# Fitting a nanobody to a DUF4197 domain-containing protein

How can a binder cover a nonpolar patch while satisfying the acids, amides and exposed backbone around it? Burying hydrocarbon is generally favorable, but a polar group stripped of water needs a new partner. A 125-residue nanobody faces this problem on a largely helical surface of a DUF4197 domain-containing protein from Gammaproteobacteria.

Target: MSVNSMPRRAGLLAAVLGLTLAPAQAGWQDMLKGVLGGGGQDAGTETAVESAAGAPDAGAMTQAVLDALQVGVRRAVDTLGRQGGFLQDRAVRIPLPQELQTAESLLRRLGQDRYADAFIESMNRAAEQAVPQTTDILIDTIKGMSVSDARGIVQGGDDAATRYFQQHSSAQLAEVIRPIVSENMDRVGVTSRYKQFVSRAGFLESFVAEDTLDLDAYVTNRTLDGLFLKLAEEEKRIREQPVARTTEILKDVFGYFDR

Starting nanobody: QVQLQESGGGLVQPGGSLRLSCAASGFTFGDYYMSWVRQAPGEGREWVSYITDIGGITYYADSVKGRFTIARDNVKNTLYLLMDSLKSDDTAVYYCARTPEFLRPRYVDSPLFVWGQGTQVTVSS

Computed backbone of the complex, before any changes:
């Protein structure tokens, strides 16, 4: 019987480089400046570009960044909030926690797949149901975000705006979204599926005290990972495809730098 | 086989800054959540911060929120803790830890955690 482990990394092969370099605080700013093109130090460069005929000013570039994120969030939520939006998309599918994958492999070798499948399906269904309820929180967070280097973001890589948003908002978003995720996990019965899974595996009770369990945090983290990944994909479409630029500021700013 | 080696500790004055590093080997670093945990003299272990496997989401204990920054580089297999506005209460041995994804991080005594060797941070004038 082959080990039927679903390494959660199979769908994440390329994403590890793009998202893992993005912390939000002062001491790591040398790494961030490299990624964002050193924008805080380029005030003279922005002035020089702005003096060219038709060049967007810093305010227009800031608004384009915020608009791109808001358009992208609405599209990401529409994709992920459908039935199967997480479960059937290998790039965002929520796997069993890493520490449970040995038990998963055992149950699958013994023909007891349904306990692992039910637990996985419940976590993904909770995320799918939670995501539409997070739209206003995501939009409000974007609108309240201060953008200090709009030019570096506009001229950056395919997901520069998404990385900036993630760096500046992820802890706040995890805290405020967690109750929504928890409510949907209760509705779907995620904890019941967890208990059925570990009961069939038969060995985890000695290693996991029930008061130490935090499945809510795990599913919240994976839901946000999926949201950020899909937001990055939508940002790429806005940058690459003129029809994806649905507002005048997106057309003006990204059209100018795109050619 | 799993190895976590911290560095960057030392003596610093109150209000100062330090950058801790943790070099990881013997496992696929990018597959795991990572934490910083500290232990002051004569005290139990206190969870400080954790970061998810792809680095998109970070969490902080209230005692360090706004002053400390956790980061990771999955290409270099390195975890970081950037500490600003250090206080005497921050004096401790700081450990890098591989963290169970589904357990409350403040229950650091779980055998599912994997620990580094620790680096001393001392904040005094």

All structures here, and all judgments that binding rises, falls or holds, are computed rather than measured. Each candidate is made from and compared with the baseline, the best design so far. Numbering is sequential along each chain and follows no antibody scheme.

## The CDR3 tip and its neighboring loops

Q: If Y50S and R104Y were made, would binding to the target suffer?

A: Yes, predicted binding would suffer badly. In the baseline, CDR2's Y50 hydrogen-bonds to target N221, while CDR3's R104 bonds to the backbone of target D211 and T212. Serine has much less reach than tyrosine, and tyrosine replaces arginine's flexible, charged chain with a rigid ring. The candidate cannot be placed reliably on the target, so neither loss can be traced. Both changes are dropped.

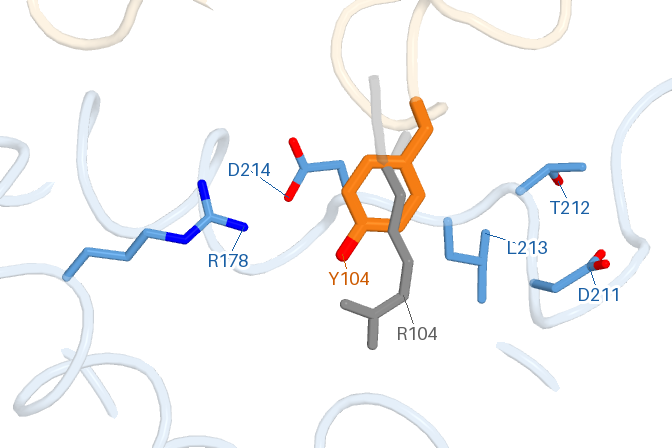
R104Y is shown near target R178 and D211 through D214, with the old side chain gray, the new one orange and target residues blue. Here and below, any dashes link polar atoms that lie close in one sampled model; the text counts only contacts that most of the models share.

Q: Does E101Q strengthen the binding of the nanobody to the target?

A: Yes, it strengthens modelled binding. CDR3's E101 forms a salt bridge with target R222 but also lies near the negative charge of target E99. Glutamine gives up the bridge and, in a shifted pose, keeps the hydrogen bonds to target Q98 and E99 and the contact with Y218. Relief from repulsion plausibly outweighs the lost attraction. E101Q joins the baseline.

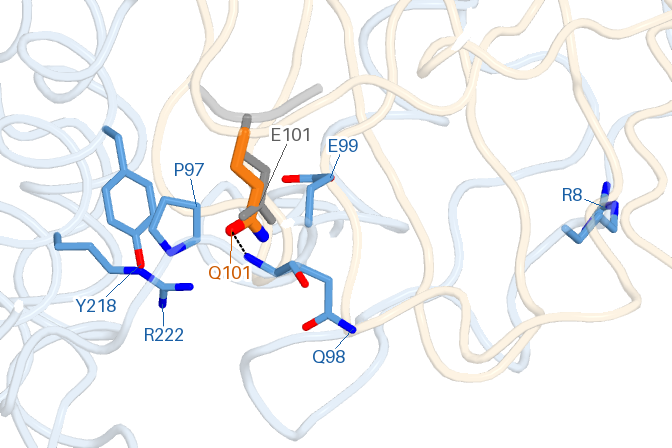
E101Q is shown with target Q98, E99, Y218 and R222.

Q: What is the binding outcome of Y33A, Y50L and R104K together?

A: Severely impaired binding is predicted. Alanine cannot make the hydrogen bond from CDR1's Y33 to target N221. Binder Y50 by now only grazes the target, while R104 has a salt bridge to target D214 that lysine could in principle preserve. Y33A is thus a reasonable suspect, but no dependable structure emerges to confirm it. The baseline stands.

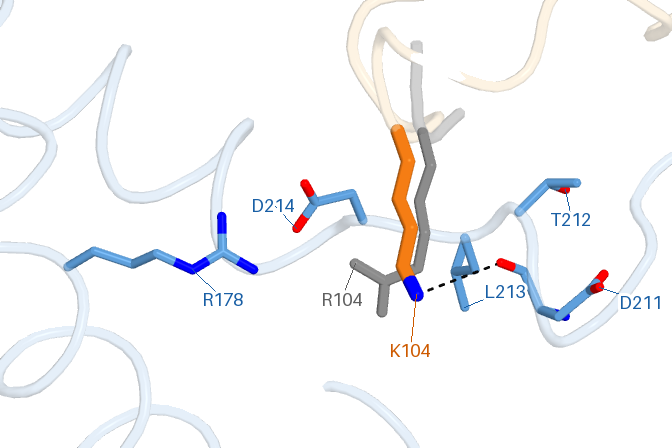
R104K is shown beside target R178, D211, T212 and D214.

Q: With T52N, F102V and L103S, does the binder become less sticky toward the target?

A: Yes, it is expected to be far less sticky. CDR3's F102 nestles against target P97, E99, L100 and L213, and its neighbor L103 rests on target T212. In CDR2, T52 lies against target N221. Shrinking the CDR3 side chains probably sacrifices nonpolar burial, although the candidate has no credible pose and T52N may contribute. None is kept.

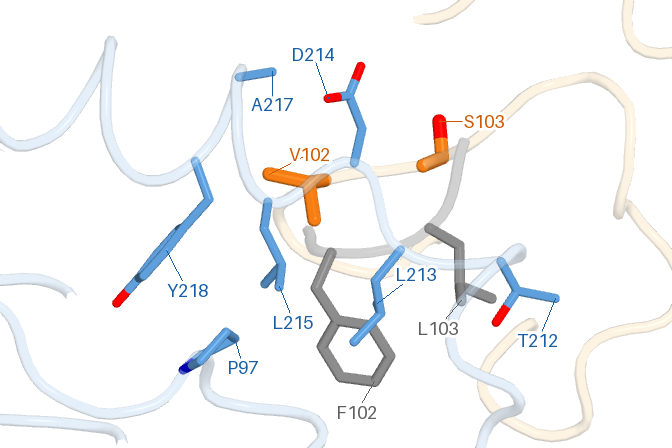
F102V and L103S are shown with target P97, T212, L213 and Y218.

## Around target N221 and T212

Q: Were the binder to carry D31G and T52P, how would it fare relative to the baseline?

A: Likely much worse, by computation. CDR1's D31 only brushes target Q98, whereas T52 sits against target N221. Glycine loosens a backbone and proline constrains it, so either could reshape its loop. With no trustworthy placement, the cause stays open, and the baseline is retained.

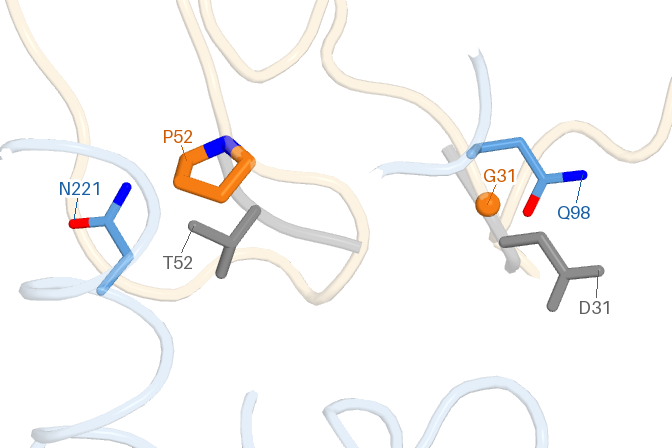
T52P and D31G are shown with target N221 and Q98.

Q: If R104P were made, would binding suffer?

A: Yes, computed binding would fall sharply. Proline still touches target D214, but loses the salt bridge to it and the hydrogen bonds to the backbone of D211, T212 and L213. As the pose moves, binder Y107 leaves target D211 and binder L112 leaves target F207. Proline has no backbone NH and restricts the loop's shape, which may prevent pairing with the target's main chain. The change is discarded.

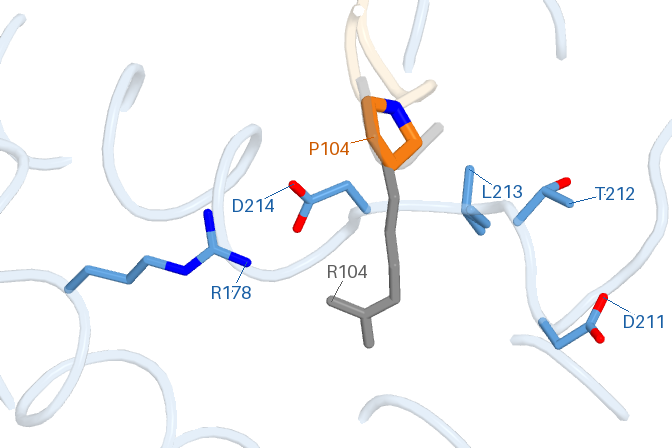
R104P is shown against target R178 and D211 through D214.

Q: Does Y33F strengthen binding?

A: No, predicted binding gets much weaker. Removing just the hydroxyl ends the hydrogen bond to target N221, and the ring settles against target Y218 in an altered pose. That packing apparently cannot substitute for a well-placed polar group. Y33 stays.

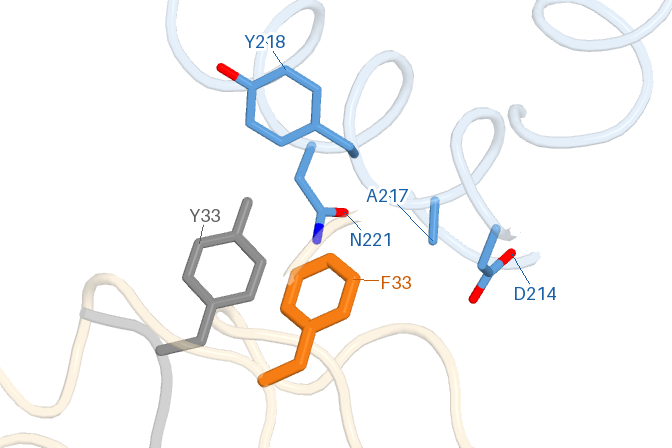
Y33F is shown with target D214, A217, Y218 and N221.

Q: How would you characterize the binding outcome of I54L with R104S?

A: Greatly improved binding, as modelled. S104 keeps the main-chain pairing with target T212 and sheds arginine's other contacts, including its unfavorable approach to the positive target R178. In CDR2, L54 touches target D225 more lightly than isoleucine does. The binder also shifts, bringing its D31 against target Q98 while Y107 and L112 release target D211 and F207.

Reduced repulsion may help, but the contacts do not fully explain so large a gain, and neither change can be credited alone. Both enter the baseline.

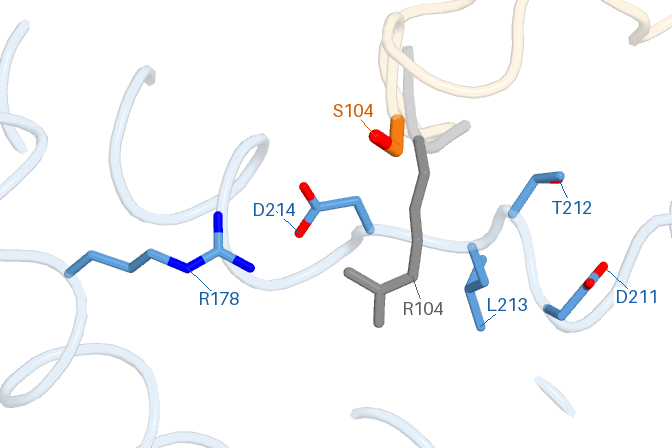
R104S is shown near target R178, D211, T212 and D214.

Q: With G55S, S104K and Y107A, does the binder become less sticky?

A: No, it is predicted to become stickier. CDR2's G55 has no lasting contact, whereas S55 hydrogen-bonds to target Q166 and D225 and lies against F228. K104 retains the pairing with target T212, adds a bond to the backbone of D211, and rests along T212 and D214. In CDR3, A107 still reaches target T212 despite losing the ring.

In the adjusted pose, binder L54 closes on target D225, while binder G56 loses its bonds to target Q166 and S170 and binder D31 eases off target Q98. The added contacts plausibly outweigh these losses, and a positive charge at 104 is evidently acceptable. All three changes are carried forward.

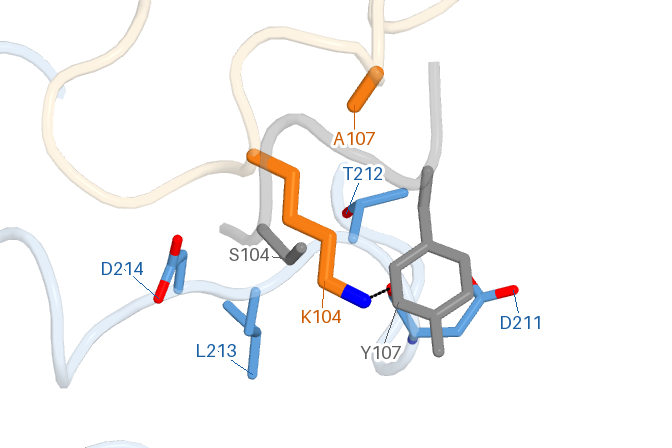
S104K and Y107A are shown with target D211 through D214.

## Along CDR2

Q: Were the binder to carry T52I, how would it compare with the baseline?

A: Likely far worse, according to the prediction. Both side chains contact target N221, but isoleucine is bulkier and lacks a hydroxyl. The pose changes: binder I57 gains target A171, L54 loses target D225, and S55 loses its backbone bonds to target Q166 and D225. The larger residue seems to displace its neighbors, so T52 remains.

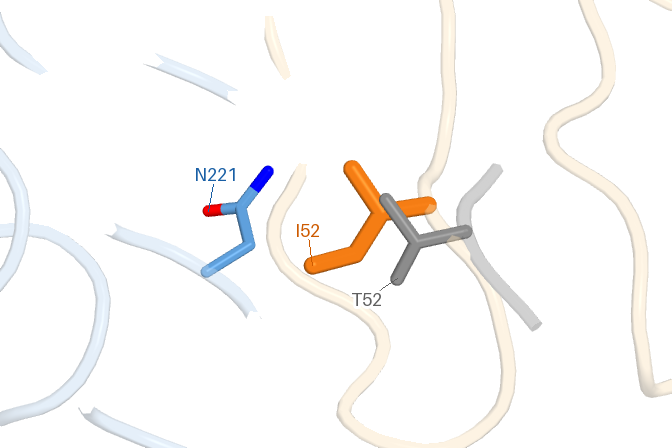
T52I is shown beside target N221.

Q: If Y50V were made, would binding suffer?

A: No, it is expected to hold steady. Y50 only skims target A217 and N221 in this baseline, and valine makes no persistent contact once the binder resettles. There appears to be little to lose here. With no gain either, the baseline keeps Y50.

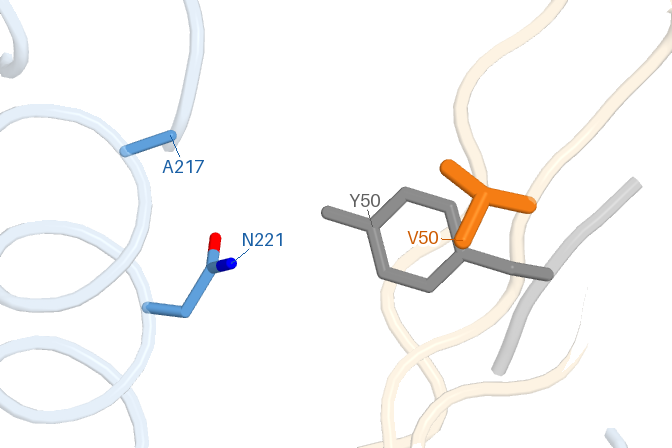
Y50V is shown with target A217 and N221.

Q: Does T58V strengthen binding?

A: No, computed binding stays about the same. Valine resembles threonine in shape, and each makes only glancing contact with target A171, despite a shift in pose. The hydroxyl seems to contribute little, and the change is not adopted.

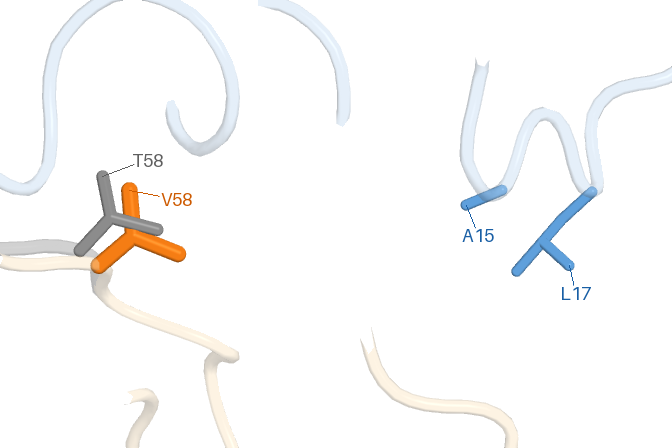
T58V is shown with target A15 and L17.

## The nonpolar patch and its rim

Q: What is the binding outcome of T99Y with F102Y?

A: Strongly impaired binding is predicted. Binder F102 sits among target P97, L100, Y194, V208 and L213, while binder T99, also in CDR3, hardly reaches target E99. A hydroxyl could be costly to bury in that nonpolar pocket, or a new ring at 99 could distort the loop. No reliable pose distinguishes these explanations, and both changes are dropped.

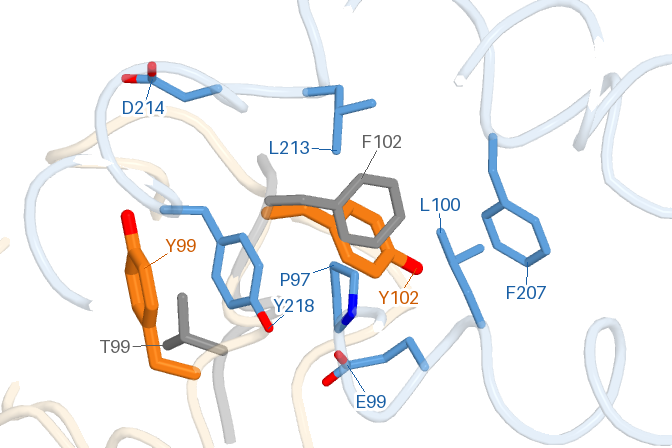
F102Y and T99Y are shown with target P97, E99, L100, F207 and L213.

Q: With G30Y, D31N and L103Q, does the binder become less sticky?

A: No, it is modelled as about equally sticky. In CDR1, position 30 makes no stable contact before or after, and position 31 continues to graze target Q98. With some movement of the pose, Q103 trades contact with target L213 for V208 and adds a hydrogen bond to T212. The exchange looks roughly even, and the baseline is unchanged.

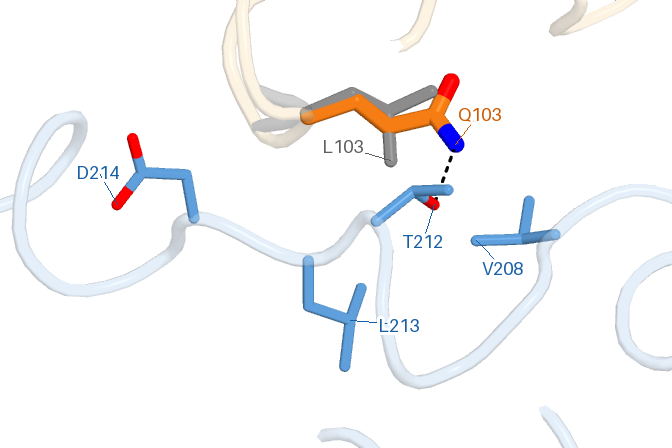
L103Q is shown with target V208, T212, L213 and D214.

## The whole interface

The best design carries I54L, G55S, E101Q, R104K and Y107A. It is predicted to bind far better than the starting nanobody, and its interface is modelled with confidence.

Best design: QVQLQESGGGLVQPGGSLRLSCAASGFTFGDYYMSWVRQAPGEGREWVSYITDLSGITYYADSVKGRFTIARDNVKNTLYLLMDSLKSDDTAVYYCARTPQFLKPRAVDSPLFVWGQGTQVTVSS

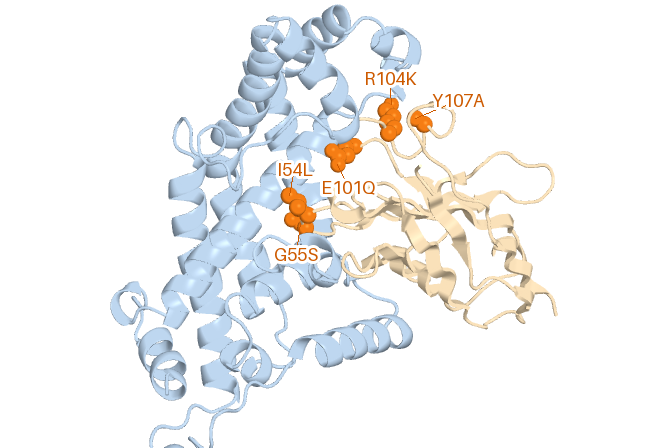
The whole complex is shown with the target pale blue, the binder pale orange and the side chains that differ from the start as orange spheres.

In CDR3, the predictions favor a neutral amide at 101 beside target E99, phenylalanine at 102 in the nonpolar pocket, and a residue at 104 that can pair its backbone with target T212. Serine and lysine both do so in improved candidates. Position 107 can be small, and 103 appears to accept glutamine as well as leucine.

Around target N221, they favor the hydroxyl of binder Y33 and a compact threonine at 52, with the untested I57 and Y59 also in contact. Binder L54 and S55 extend the interface over target D225, though each arrives alongside other changes. Binder positions 50 and 58 tolerate valine.

The clearest changes to avoid are removing the hydroxyl at 33, putting isoleucine at 52 and putting proline at 104. Shrinking or hydroxylating F102 also looks unfavorable, on the weaker evidence of combined changes.